# Exploring mutations in a minibinder against a C1q domain-containing protein

The target is a C1q domain-containing protein from Polyneoptera.

Target sequence, possibly a single domain: MLMFLCRMRAPLLLTVLSLCAAAVPDPPKGVVGARKYATNLHDCNGAVAFSSAGAIAPTKQDNGKLGYRKSLIDKGIGWSRESGDFTCFCPGLYQFAFAGNGKTAATRFVLKKKASNKDEWTRVVSTGGGGGANVVLLNMEVGDQAAIWLEDGDLGPESETAPASTFSGVRIAKKQ

Starting binder sequence: GSDLEKLVDEVEPYLTEEQRKELRKEIGPYIEKSDKPISEEDRENLKKALKASKDPDKAFNFVLNAMLEMA

All structures and effects described here are computed predictions about the interface, not measurements.

## Trial 1: A59I

The starting design is the first baseline. Its A59, in helix 4, rests against target F89. Isoleucine here is expected to hurt. The variant cannot be placed reliably, but a branched side chain may be too bulky for this spot.

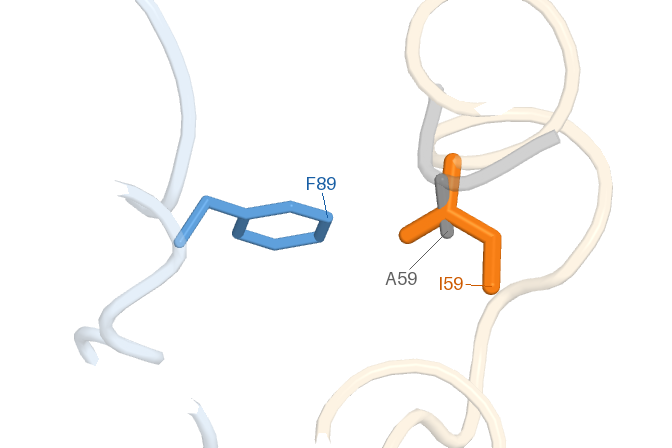
A59I overlaid on the baseline pose near target F89, with the old side chain gray, the new one orange and target residues blue. Here and below, any dashes link polar atoms that lie close in one sampled model; only those that persist from model to model count as bonds in the text.

## Trial 2: D42F, A52Y

In binder helix 3, D42 has no steady partner, while A52 touches target G143 and forms a backbone hydrogen bond to Q145. The variant is predicted to bind worse, with an uncertain pose. Tyrosine might crowd that close backbone approach, though either mutation could be responsible.

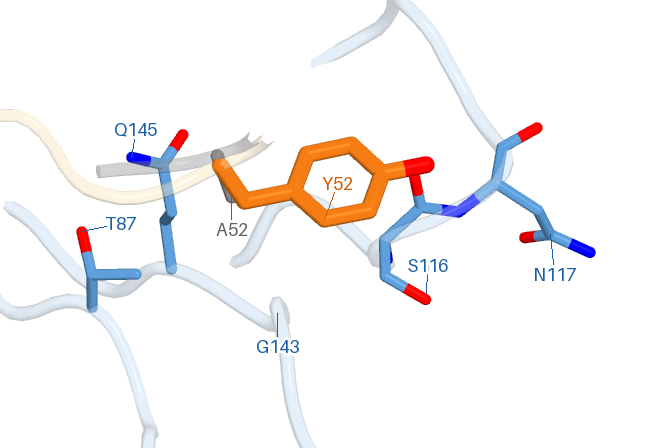
A52Y on the baseline pose, near target T87, G143 and Q145.

## Trial 3: K48L, F62W

Binder K48, in helix 3, touches target V142. Binder F62, in helix 4, nestles among target H42, D43, C44, I77, F89 and C90. Together the mutations are expected to hurt. The new contacts are unclear, but tryptophan may overfill the space that holds phenylalanine.

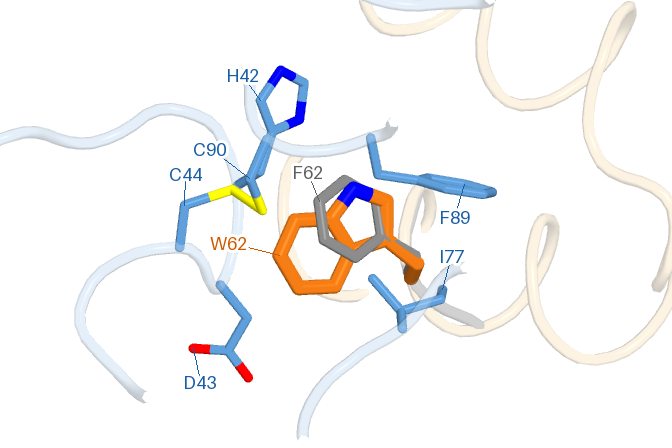
F62W on the baseline pose, among target H42, C44, I77 and F89.

## Trial 4: D42E, K54I, M70Q

The binder's loop residue K54 lies against target S83 and D85; its D42 and M70 make no lasting contact. Worse binding is predicted, and no dependable pose emerges. One possible cause is that nonpolar isoleucine suits this polar patch poorly.

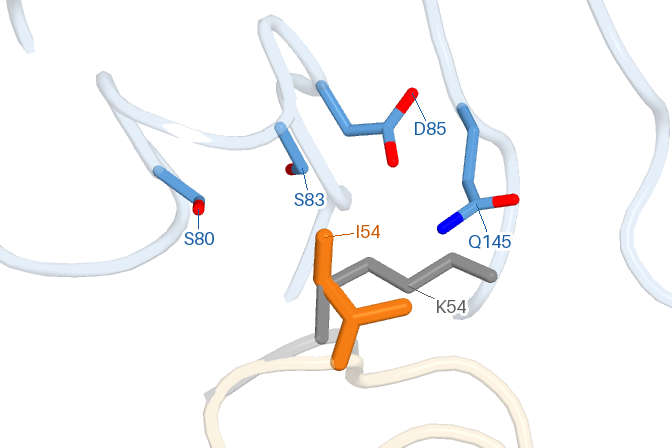
K54I on the baseline pose, beside target S83 and D85.

## Trial 5: A66S

Binder A66, in helix 4, only grazes target L41 and H42. Predicted binding is about the same with serine, so the baseline stays.

S66 meets both residues more fully and hydrogen-bonds to the backbone of target H42. Elsewhere, binder E41 gains a salt bridge to target K175, and binder D42 and M70 reach target N40. However, binder A52 loses its bond to target Q145, and binder K54 leaves target D85. The gains and losses may cancel.

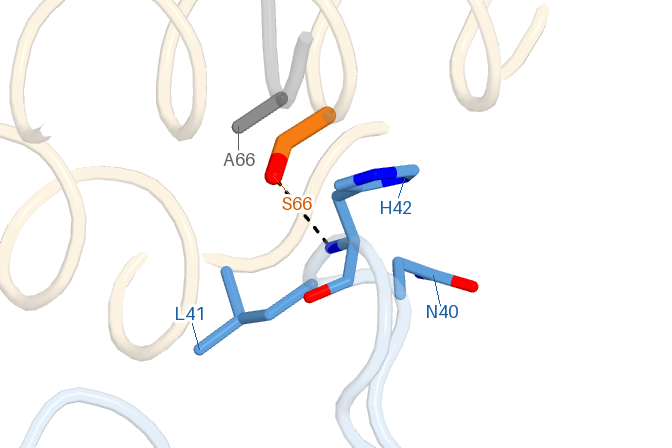
A66S beside target N40, L41 and H42.

## Trial 6: A59L, F62I, A66L

Along binder helix 4, A59 touches target F89, F62 sits by target I77 and F89, and A66 brushes target L41 and H42. This variant is predicted to bind far worse. Its placement is unreliable, but removing the aromatic ring while enlarging two alanines plausibly spoils the helix's fit.

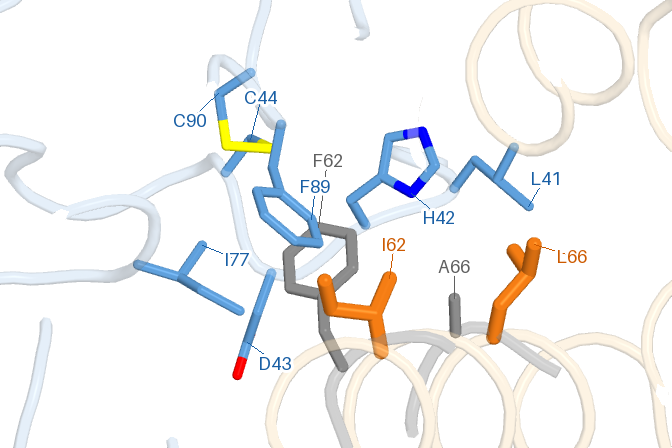
F62I and A66L on the baseline pose, near target L41, H42, I77 and F89.

## Trial 7: K58R, F62Y

Binder K58, in helix 4, forms a salt bridge with target D74, a turn away from where binder F62 meets target I77 and F89. The pair is expected to hurt, and its contacts remain unresolved. Arginine keeps the charge but changes its geometry, while tyrosine adds a hydroxyl that may be costly to bury.

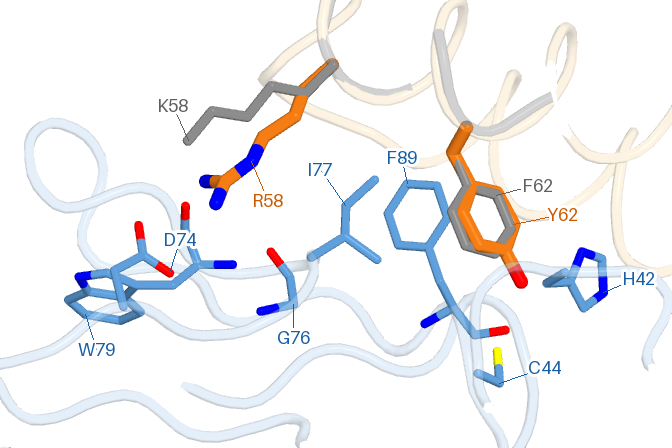
F62Y and K58R on the baseline pose, near target D74, I77 and F89.

## Trial 8: K54R, F62K, A66I

Binder K54 borders target S83 and D85, binder F62 covers the patch around target F89, and binder A66 skims target L41 and H42. Predicted binding is far worse. No trustworthy pose results, although placing a charge against a largely hydrophobic patch is a likely contributor.

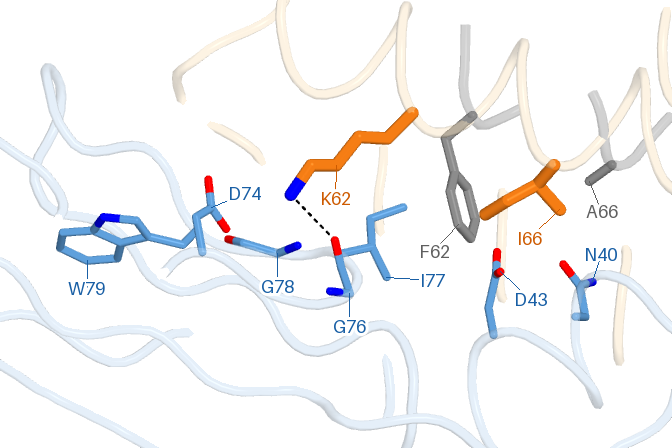
F62K and A66I with target N40, D43, D74, I77 and W79.

## Trial 9: N45D, L46D

In binder helix 3, N45 touches target V142 and L46 touches target L41. Two aspartates here are expected to hurt. The pose is in doubt, but carboxylates would probably give up water without finding a polar partner in these nonpolar side chains.

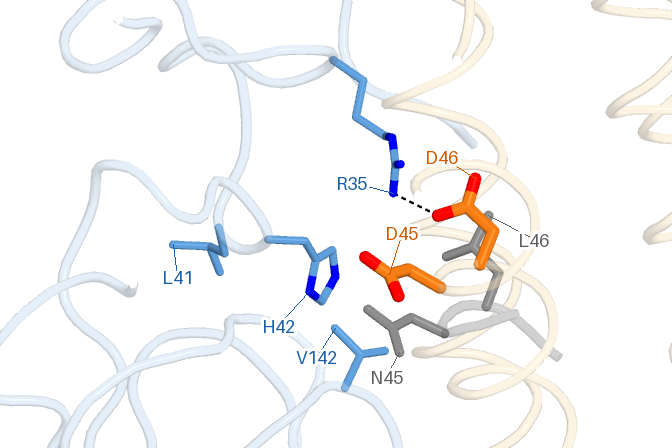
L46D and N45D with target R35, L41, H42 and V142.

## Trial 10: S2T, K54S, A66S

Binder S2, near the N-terminus, has no steady target contact. Binder K54 leans on target S83 and D85, and binder A66 lightly meets target L41 and H42. The combination is predicted to bind better, and all three mutations enter the baseline.

The pose shifts, with binder S54 hydrogen-bonding to target D85 and binder S66 to the backbone of target H42. Binder T2 remains unengaged. Small hydroxyl side chains may suit these polar sites. A66S alone was neutral, which points toward K54S or a joint effect without isolating either.

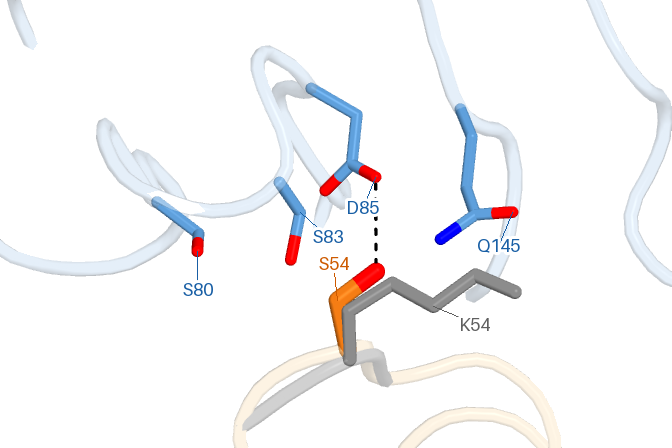
K54S near target S83 and D85, with the old binder overlaid on the new pose.

## Trial 11: D42T

In the new baseline, binder D42 hydrogen-bonds to target N40. Threonine is expected to make little difference and is not kept. The binder moves, leaving T42 in faint contact with target L41, so the bond to N40 appears dispensable.

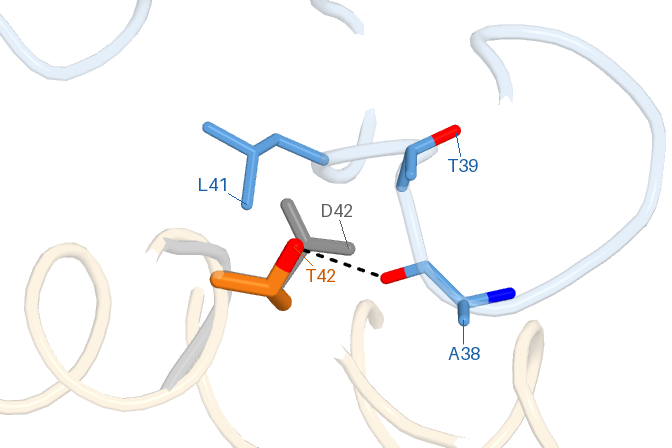
D42T near target A38, T39 and L41, with the old binder overlaid on the new pose.

## Trial 12: N45E, K48R, A52M

Binder N45 and K48 both touch target V142, while binder A52 meets target G143 and bonds through its backbone to Q145. These mutations are expected to hurt greatly. With no reliable pose, crowding at position 52 and a new charge beside target V142 are only candidate explanations.

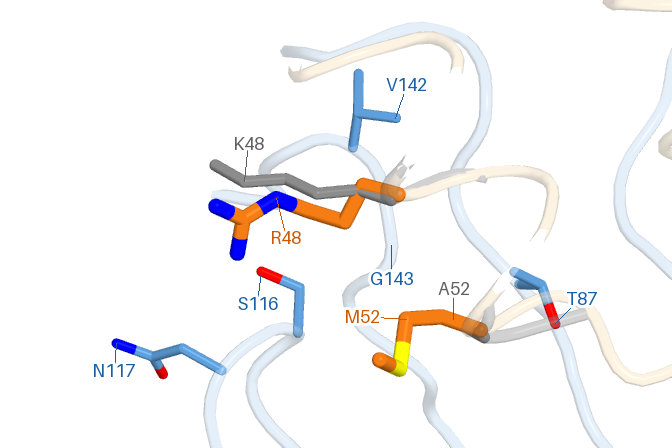
A52M and K48R on the baseline pose, near target S116, V142 and G143.

## Trial 13: N65H

Binder N65, in helix 4, lies against target H42. Predicted binding is essentially unchanged, and the baseline keeps asparagine. Although the pose shifts, histidine meets the same partner and seems to add little.

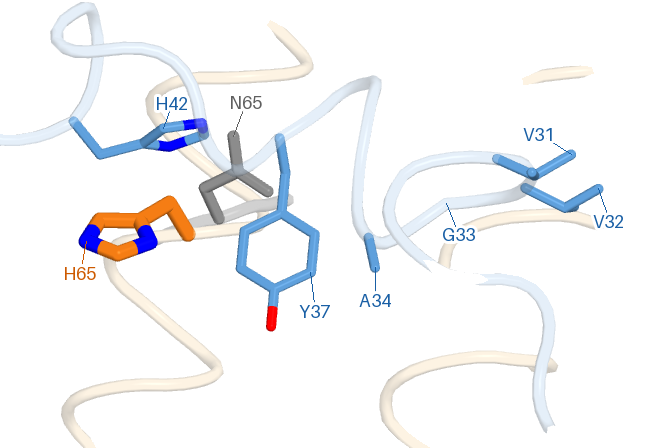
N65H with target H42, Y37 and the stretch from V31 to A34.

## Trial 14: I27L, A49L

Binder I27, in helix 2, makes no consistent target contact; A49, in helix 3, touches target F89. The pair is expected to help, and both mutations carry forward.

In an adjusted pose, binder L49 reaches target V142 as well as F89, while binder L27 stays off the interface. Fuller coverage of this hydrophobic surface is the likely reason, though an indirect effect of I27L cannot be excluded.

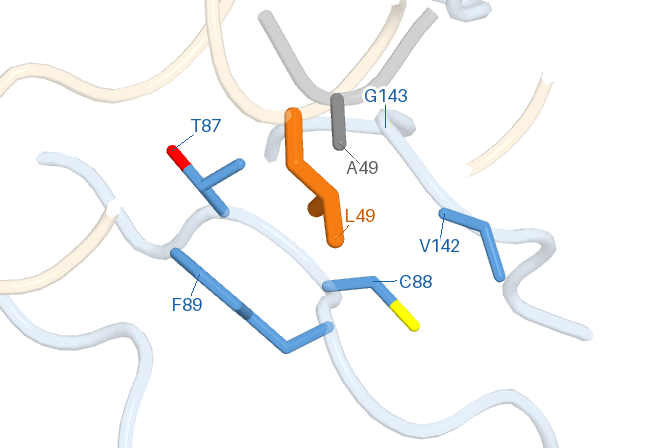
A49L beside target F89, V142 and G143.

## Trial 15: L49I

Binder L49 now spans target F89 and V142. With its isomer isoleucine, the design is predicted to bind far better and becomes the baseline.

I49 keeps the same partners, but the binder resettles. Its D42 gains contact with target L41 and H42, including a hydrogen bond to H42, while its F62 and N65 part from that histidine. Branching closer to the backbone may fit this surface better and reseat the whole interface.

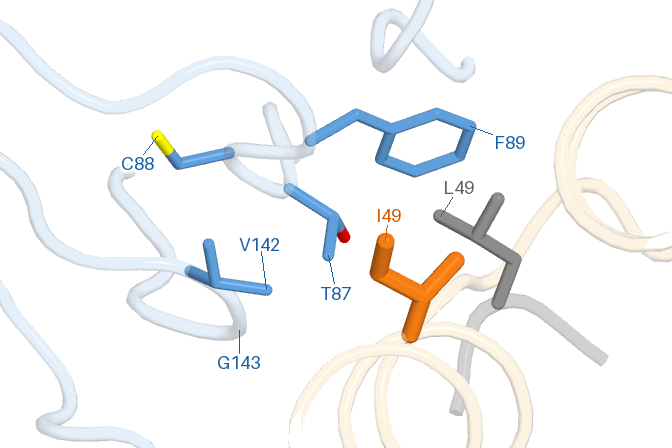
L49I beside target F89, V142 and G143.

## Trial 16: S54N, F62V, E69G

Binder S54 hydrogen-bonds to target D85, and binder F62 contacts target T39, N40, L41, I77 and F89. Binder E69, in helix 4, touches target N40 and hydrogen-bonds to H42. Far worse binding is predicted, so the baseline stands.

The new arrangement is uncertain. Valine probably underfills the phenylalanine site, and glycine removes a bonding side chain and may loosen the helix, but the effects cannot be separated.

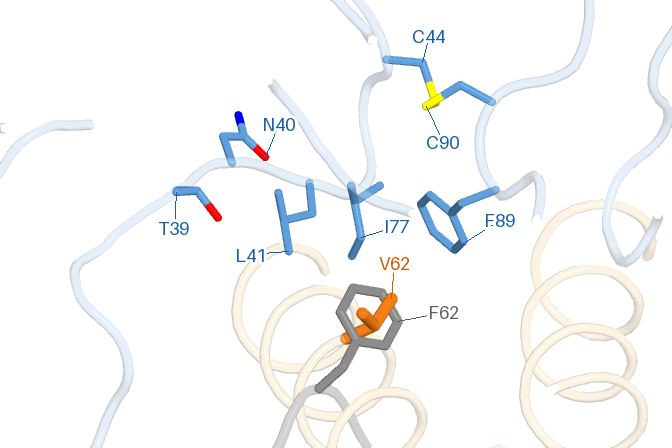
F62V with target T39, N40, L41, I77 and F89.

## Trial 17: N45W, N65E

Binder N45 touches target L41 and V142, and binder N65 now touches target A38. The mutations are expected to hurt badly, and neither is kept.

Binder W45 adds contacts with target H42, C44 and F89, plus a hydrogen bond to the F89 backbone. Yet the pose shifts and binder E65 has no steady partner. Binder D42, K48 and I49 also lose their packing against target H42, S116 and V142, respectively. Tryptophan may gain its contacts at its neighbors' expense, though N65E could contribute too.

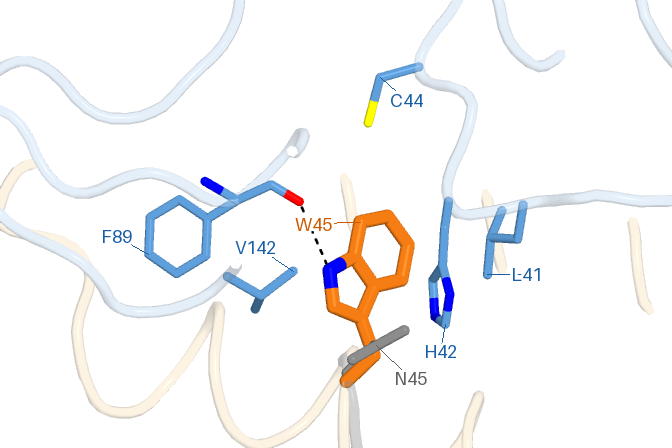
N45W near target L41, H42, F89 and V142, with the old binder overlaid on the new pose.

## What the target wants from a binder

The best design comes from trial 15 and is predicted to bind far better than the start, with a confidently modelled interface. It carries S2T, I27L, A49I, K54S and A66S.

Final sequence: GTDLEKLVDEVEPYLTEEQRKELRKELGPYIEKSDKPISEEDRENLKKILKASSDPDKAFNFVLNSMLEMA

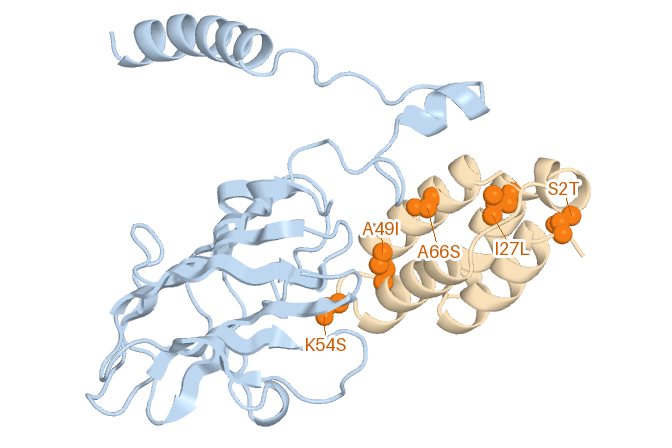
The final complex, with the target pale blue, the binder pale orange and side chains that differ from the start as orange spheres.

The predictions favor a hydrophobic center: binder I49 against target F89 and V142, binder L46 against target L41, and binder F62 among target L41, I77 and F89. Isoleucine over leucine at 49 is the clearest single gain. Every variant replacing F62 is predicted to bind worse, although each also carries other mutations.

Around that center, they favor small or polar residues that form hydrogen bonds. Binder S54 pairs with target D85, binder S66 with the target L41 backbone, binder D42 and E69 with target H42, and the binder's A52 backbone with target Q145.

They disfavor extra bulk at binder position 59. Combined mutations also suggest avoiding large side chains at 52 and 66, acidic residues at 45 and 46, and tryptophan at 45.